Interviewer: The target is a DUF2187 domain-containing protein from Enterococcus.

Target sequence: MIQELVVGKSYEIQTKNFHRSFVGKIIDLSKERILVEIEQLSLIDSENFAVHAQVEVERLDIKRQLEDDYFFS

Starting nanobody: QVQLVESGGGLAQAGGSLRLSCAASGRIDSLKAMAWFRQPPGKEREFVAAGSLSIFATYYADSVKGRFTISRDNAKNTVYLQMNSLKPEDTAVYYCAASNHPRFPPEESVDYWGQGTQVTVSS

Folding the sequences together gives this model.
């Protein structure tokens, strides 16, 4: 179901604190936390957050790896 | 209406560490973010690091990424700056800043400033 998480790879992430999914790159991966850096986010979420922000997420928030031709808004 | 008090500044050697603290008091219910800025000798004040206070989304200047870490206490009225691998160019007066808006780092977004704490890093 969920792919192995890899530091340096980008994922589609959905959390309750964001209105839409965003794209985040995993920058730290430990048993205590998953830290991601925001690469893309929706316009509505940009009112509260910005690209390059580092946010802590849960494993269940990470939906899929985004290496290829995928777009989302 | 909000007071910010820095502490933890001082003298360090290159390669060393210091931890700064900033406690917010007063009418802090409206605060959405806290940050650290610094003013090196003879230079303009510059952004260092910030954190939103709700989910603690953090932001860093490129010059400190990987060396400095901003964190907060559970009461969400104190932020810390852990400064590791210090360099002489980190010498500056470090200012705590706070905002009623969650988006940092623009300095013009700052609503409250602390008085600053001196950090000196010798070679």
């Amino acid at each position: 179901m969920i792919q192995e998480l890899v530091v340096g790879k980008s994922y589609e992430i959905q959390t309750k604190n964001f209105h839409r999914s965003f794209v985040g790159k995993i920058i730290d991966l430990s048993k205590e936390r998953i830290l991601v850096e925001i690469e893309q986010l929706s316009l509505i979420d940009s009112e509260n957050f910005a690209v390059h922000a580092q946010v802590e997420v849960e494993r269940l928030d990470i939906k899929r790896q985004l290496e290829d031709d995928y777009f989302f808004s | 209406q909000v007071q910010l008090v820095e502490s933890g500044g001082g003298l360090a050697q290159a390669g060393g560490s210091l931890r700064l603290s900033c406690a917010a008091s007063g009418r802090i219910d409206s605060l959405k973010a806290m940050a650290w800025f610094r003013q090196p000798p003879g230079k303009e004040r510059e952004f260092v690091a910030a954190g939103s206070l709700s989910i603690f989304a953090t932001y860093y200047a490129d010059s400190v990424k990987g060396r400095f870490t901003i964190s907060r206490d559970n009461a969400k009225n104190t932020v810390y700056l852990q400064m590791n691998s210090l360099k002489p160019e980190d010498t500056a007066v470090y200012y705590c800043a706070a905002s009623n808006h969650p988006r940092f780092p623009p300095e013009e977004s700052v609503d409250y400033w602390g008085q600053g704490t001196q950090v000196t890093v010798s070679s």

Designer: Every structure and outcome here is a computational prediction about the binding interface, and none is measured.

Interviewer: Numbering each chain sequentially, the first step is Phe56His + Tyr59Arg + Arg103Lys in the binder. Is that beneficial for engaging the target?

Designer: No, it is predicted to be highly detrimental, with no reliable binding pose. In the starting design, binder Tyr59 in CDR2 hydrogen-bonds to the backbone of target Ala50 and rests against Ala50 and Ala53. A flexible, charged arginine may suit that small nonpolar patch poorly, though the three mutations cannot be separated. The starting design remains the incumbent, the best so far.

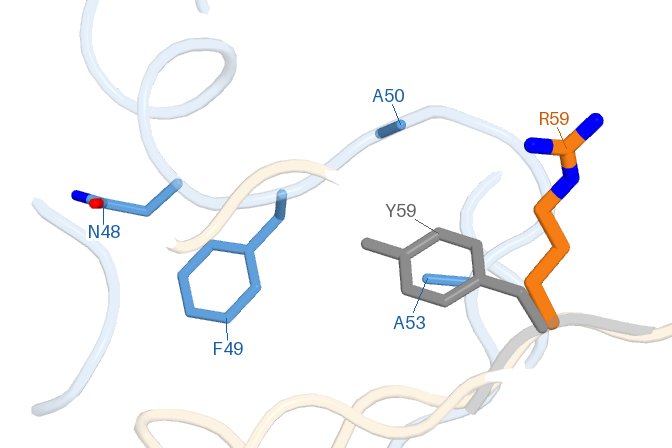
Tyr59Arg, laid onto the earlier pose near target Phe49, Ala50 and Ala53, with the old side chain gray, the new one orange and target residues blue. Throughout, dashed lines are the polar contacts of just the one model drawn; the description keeps to bonds found in a majority of the models.

Interviewer: What is the impact of Met34Leu + Arg103Lys on binding strength?

Designer: Predicted binding strength increases, and both mutations carry forward. In CDR3, Arg103 hydrogen-bonds to the backbone of target Ser46 and lies against Asn48. Lysine keeps that bond but leans on target Phe49 and Ala50, so its slimmer tip may let it fit more closely. Binder position 34 in CDR1 has no lasting target contact with either side chain, but could contribute indirectly.

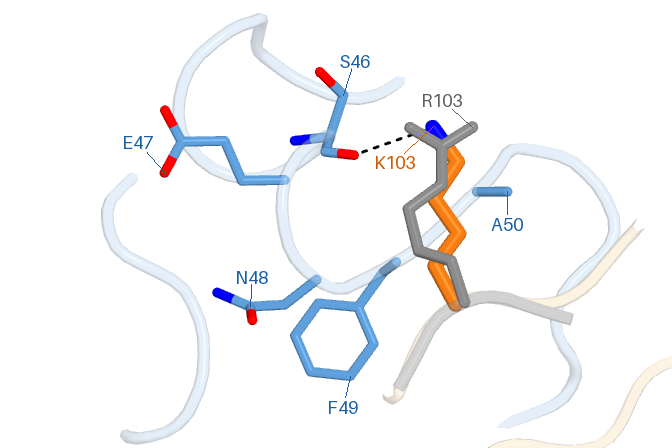
Arg103Lys beside target Ser46, Asn48, Phe49 and Ala50.

Interviewer: How does Phe56Ile + Thr58Met compare with the incumbent in affinity?

Designer: It matches it closely in predicted affinity, so neither mutation is kept. Phe56 only grazes target Gln54, whereas Ile56 reaches target Asn17 and Phe49. However, binder Ile55 loses those same partners, which suggests an even trade. Met58 preserves the backbone-to-backbone hydrogen bond with target Gln54 and replaces threonine's additional hydrogen bond with packing.

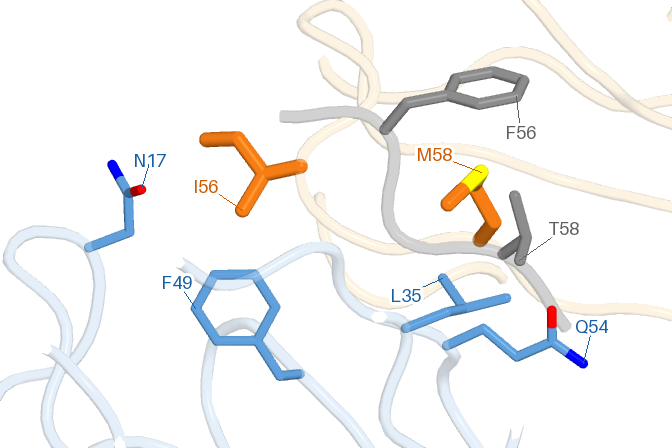
Thr58Met and Phe56Ile with target Asn17, Leu35, Phe49 and Gln54.

Interviewer: Can Tyr59Pro + Lys103Phe be regarded as beneficial?

Designer: No, it is computed to be far worse, and no dependable complex emerges. Proline cannot reproduce the tyrosine's hydrogen bond to target Ala50, and phenylalanine has no side-chain donor for the backbone of target Ser46. Losing both polar anchors together is a plausible cause.

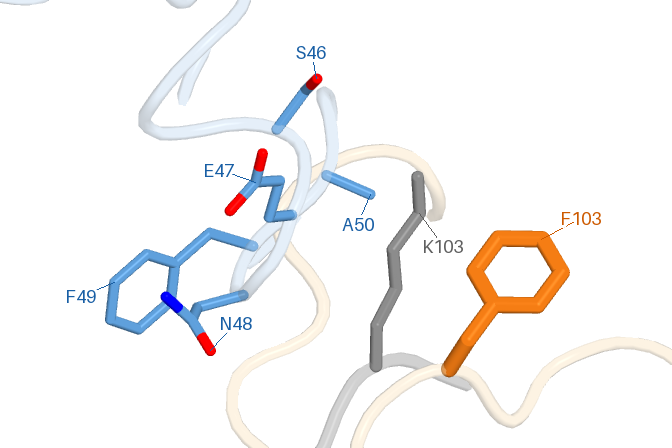
Lys103Phe, laid onto the earlier pose, beside target Ser46 through Ala50.

Interviewer: What does Phe56Met + Thr58Ser + Tyr59Trp do to binding strength?

Designer: Modelled binding strength falls sharply, and the binder's placement becomes uncertain. Serine retains a hydroxyl like that of Thr58, which bonds to target Gln54. Tryptophan stays aromatic but is larger than tyrosine and lacks its hydroxyl, so it may fit poorly at target Ala50 and Ala53. Any of the three mutations could contribute.

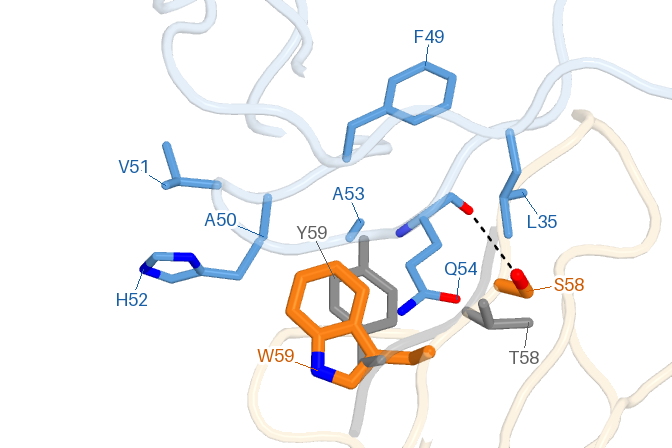
Tyr59Trp and Thr58Ser near target Leu35 and Phe49 through Gln54.

Interviewer: Where does Phe56Ile + Ala57Pro stand against the incumbent?

Designer: It falls far short in predicted affinity, without a trustworthy pose. Ile56 is tolerated alongside Met58, so suspicion falls on the proline. Binder Ala57 sits against target Phe49, just before the residue whose backbone pairs with target Gln54. Proline restricts backbone geometry and removes an amide hydrogen, which could distort this stretch.

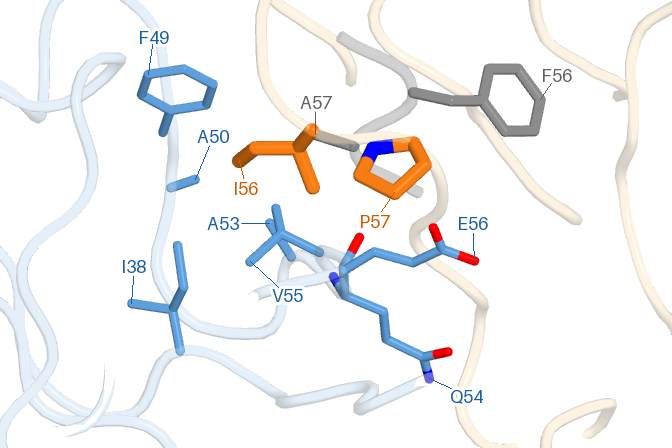
Ala57Pro and Phe56Ile, laid onto the earlier pose, near target Phe49, Ala53, Gln54 and Val55.

Interviewer: Does Ile55Phe + Tyr59Trp help the binder engage the target?

Designer: No, it is expected to hurt badly, and the binding arrangement is unresolved. In the incumbent, Ile55 touches target Asn17 and Phe49, while Tyr59 covers target Ala50 and Ala53. Both variants containing Trp59 fare poorly, suggesting that an aromatic ring alone is not enough there, although Phe55 is not cleared by this step.

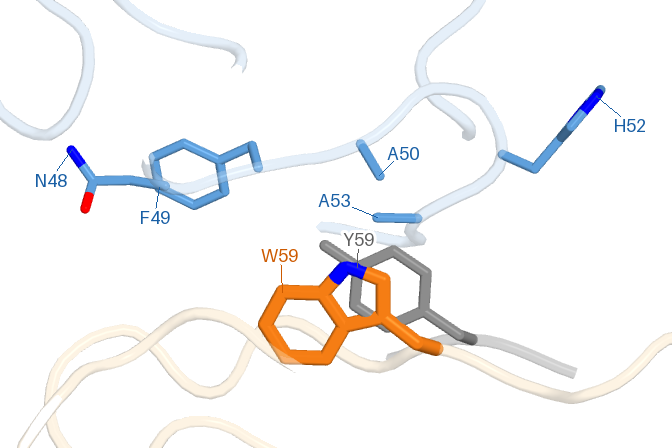
Tyr59Trp beside target Phe49, Ala50, His52 and Ala53.

Interviewer: How is binding strength affected by Phe56Leu + Lys103Arg?

Designer: It decreases greatly in the prediction, leaving no convincing pose. Restoring arginine may give up lysine's fit against target Phe49 and Ala50. Yet the starting design docks with arginine, and Phe56 hardly meets the target, so the contacts do not explain a loss this large.

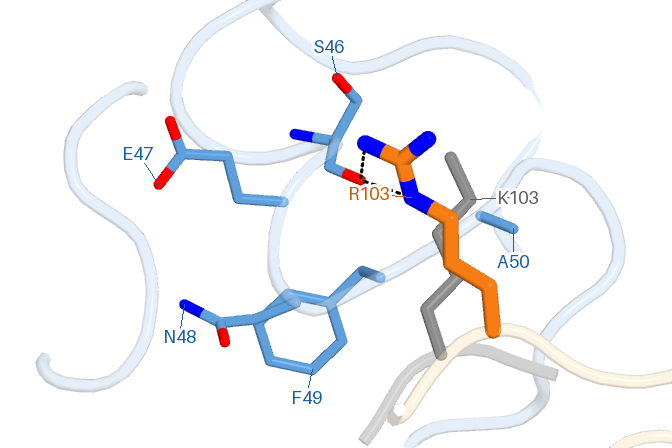
Lys103Arg alongside target Ser46 through Ala50.

Interviewer: How does the affinity of Phe56His + Pro102Leu compare?

Designer: Its computed affinity is far below the incumbent's, and it cannot be placed with confidence. Phe56 only brushes target Gln54, as Pro102 does target Asn48, so lost contacts explain little. The proline may help shape CDR3, or position 56 may need a nonpolar side chain.

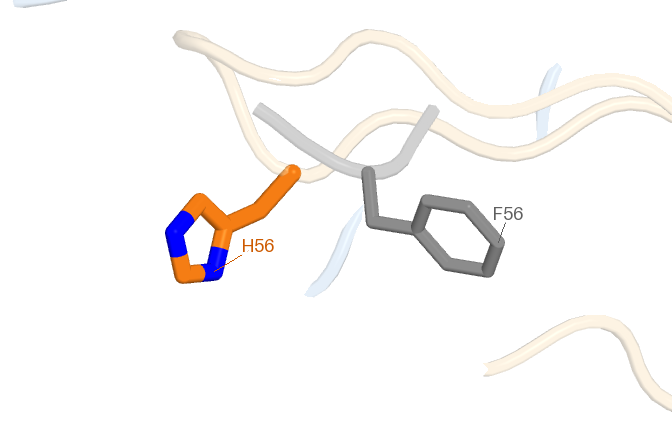
Phe56His, with no target residue close enough to be drawn.

Interviewer: Is Thr58Pro + Tyr59Lys beneficial for engagement?

Designer: No, it is predicted to be very damaging, with no settled binding mode. Thr58 pairs its backbone with that of target Gln54, an arrangement proline is ill suited to because it lacks an amide hydrogen. Lysine also removes the ring lying over target Ala50 and Ala53. Either could undo the CDR2 contact, and the incumbent stands.

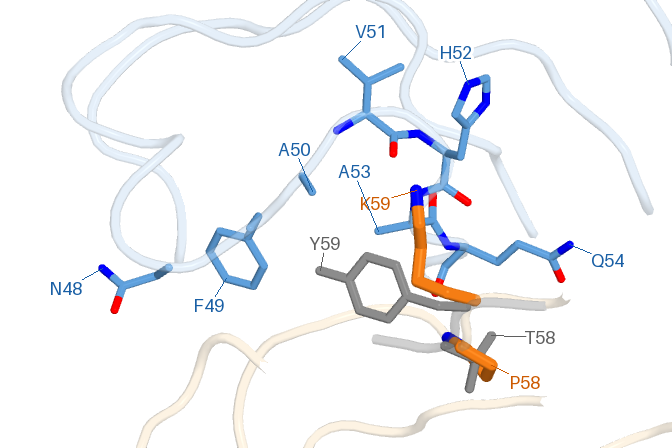
Tyr59Lys and Thr58Pro, laid onto the earlier pose, near target Asn48 through Gln54.

Interviewer: What impact does Asp29Ser + Thr58Met + Asp111Ala have?

Designer: Predicted binding strength increases, and all three join the incumbent. Met58 keeps the backbone bond to target Gln54 and lays its side chain against that residue, while binder Lys103 gains contact with target Asn48. Binder positions 29 in CDR1 and 111 in CDR3 make no persistent target contact before or after. Removing two negative charges might help against this acidic target, or alter the loops. Met58 also appears in an earlier neutral step, so it cannot take sole credit.

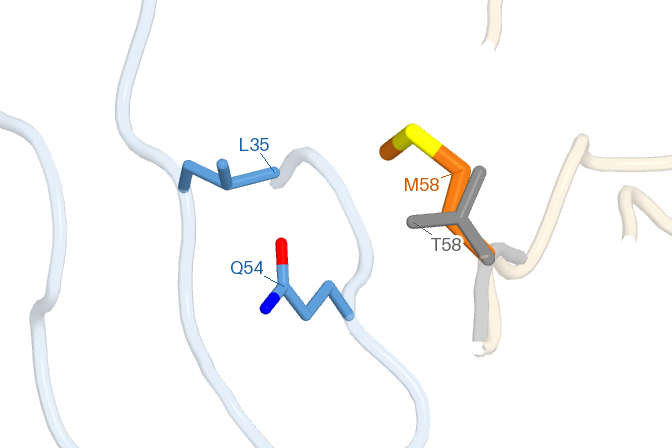
Thr58Met beside target Leu35 and Gln54.

Interviewer: How does Ser54Gly + Ile55Phe compare with this incumbent?

Designer: It outperforms it in modelled affinity, and both mutations are kept. Phe55 retains isoleucine's contacts with target Asn17 and Phe49 and extends to Phe18 and Val55, a largely hydrophobic patch that suits an aromatic ring. Binder position 54 makes no steady contact either way, though glycine may help CDR2 accommodate the ring. This also points toward tryptophan as the problem in Ile55Phe + Tyr59Trp, although the backgrounds differ.

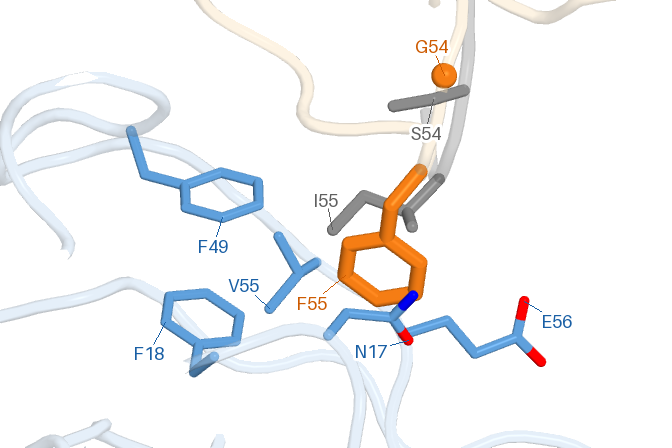
Ile55Phe and Ser54Gly with target Asn17, Phe18, Phe49 and Val55.

Interviewer: Can Phe55Thr + Phe56Tyr + Lys103Leu be considered beneficial?

Designer: No, the prediction is strongly unfavorable and offers no credible pose. Threonine is probably too small and polar to cover the patch under Phe55, and leucine cannot make lysine's hydrogen bond to target Ser46. Tyr56 adds a hydroxyl to a ring that only skims target Gln54 and Val55. The share due to each is unknown.

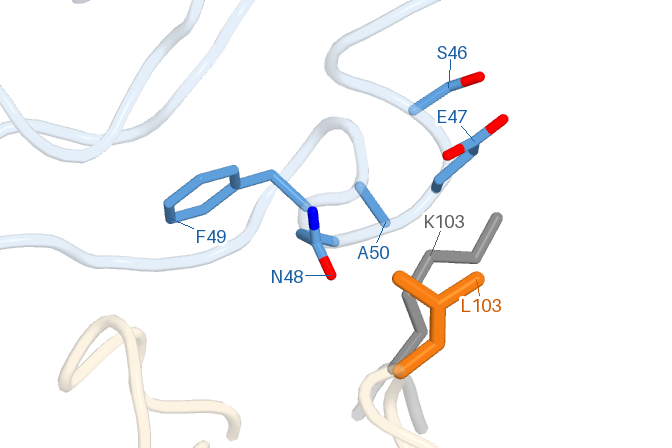
Lys103Leu near target Ser46 through Ala50.

Interviewer: What happens to binding strength with Phe56Ile + Phe104Gln?

Designer: It is predicted to increase, making this the incumbent. Ile56 trades phenylalanine's glancing contacts for packing against target Asn17 and Phe49, while binder Phe55 gives up both of those and target Phe18. That resembles the earlier neutral trade, but now binder Leu53 also settles against target Asn48 and Phe49, which may account for the gain. Binder position 104 in CDR3 has no stable target contact in either form, though an indirect effect is possible.

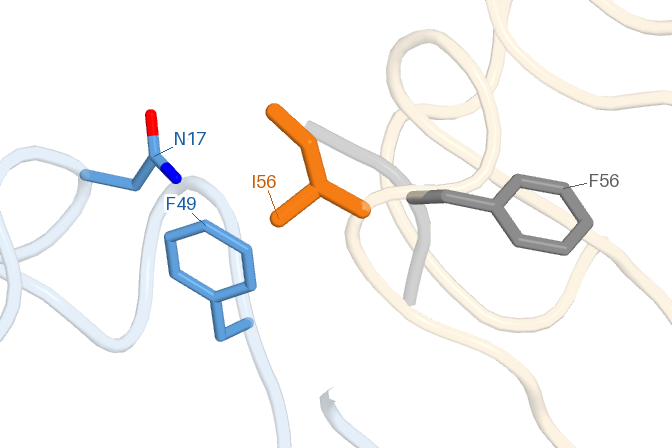
Phe56Ile beside target Asn17 and Phe49.

Interviewer: How does Leu53Thr + Met58Asn compare with the incumbent in affinity?

Designer: It falls far short in the prediction and is not kept. Thr53 still touches target Phe49 but loses Asn48. Asn58 keeps the backbone bond to target Gln54 but loses methionine's packing there. Both replacements are shorter and more polar, suggesting that the backbone pairing needs support from side-chain packing.

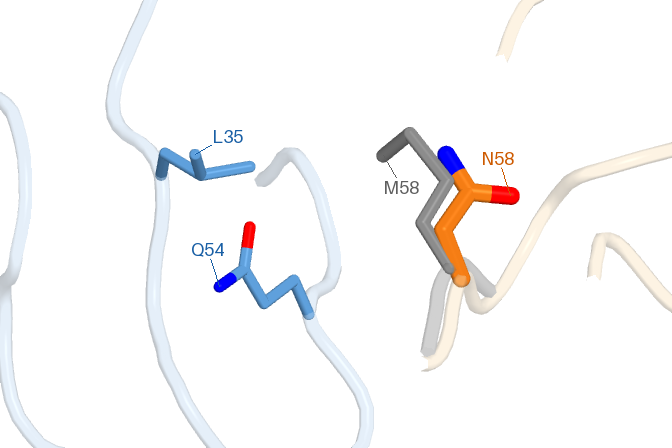
Met58Asn next to target Leu35 and Gln54.

Interviewer: Does Leu53Lys + Ile56Leu + Tyr59His benefit engagement?

Designer: No, it is computed to be severely detrimental, with no well-defined complex, so the incumbent stays. Lysine brings a charge to where Leu53 meets target Asn48 and Phe49. Leu56 changes the branching against target Asn17 and Phe49, and histidine lacks tyrosine's reach toward target Ala50. Each could disturb the fit.

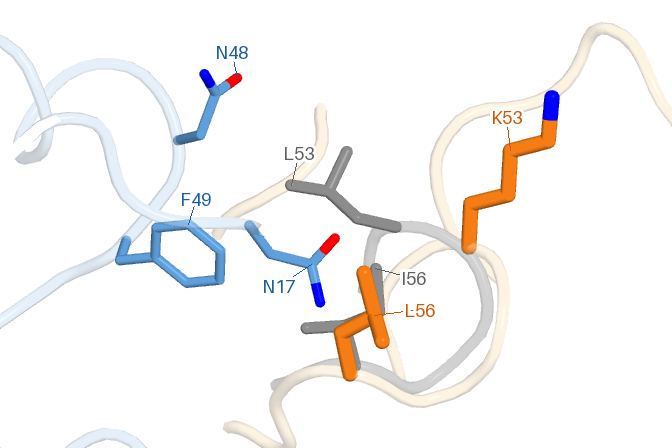
Ile56Leu and Leu53Lys with target Asn17, Asn48 and Phe49.

Interviewer: Which design is best overall?

Designer: The one carrying Asp29Ser + Met34Leu + Ser54Gly + Ile55Phe + Phe56Ile + Thr58Met + Arg103Lys + Phe104Gln + Asp111Ala. Its predicted binding is far better than the starting design's, and its interface is modelled with confidence.

Final sequence: QVQLVESGGGLAQAGGSLRLSCAASGRISSLKALAWFRQPPGKEREFVAAGSLGFIAMYYADSVKGRFTISRDNAKNTVYLQMNSLKPEDTAVYYCAASNHPKQPPEESVAYWGQGTQVTVSS

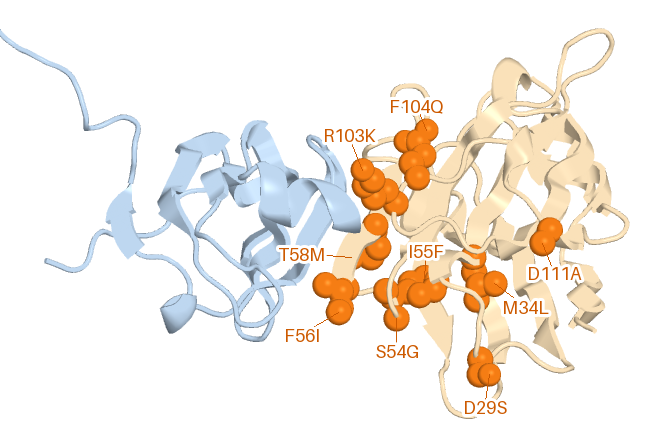
The whole final complex, with the target pale blue, the binder pale orange and side chains that differ from the start as orange spheres.

Interviewer: What does this target want from a binder?

Designer: The predictions favor nonpolar CDR2 side chains gathered around target Phe49, here binder Leu53, Ile56 and Ala57. They favor a backbone at binder position 58 that pairs with target Gln54, with methionine adding packing. They also favor binder Tyr59 and Lys103, which combine packing with hydrogen bonds to the target backbone at Ala50 and Ser46, respectively. In the framework, Tyr60 rests on target Gln54 and Lys65 forms a salt bridge with target Glu37, though no step tests either.

In the binder, the predictions argue against replacing Tyr59, putting proline at 57 through 59, making 53 polar, or making 103 purely hydrophobic. Every step combines mutations, so these preferences for individual positions remain inferences.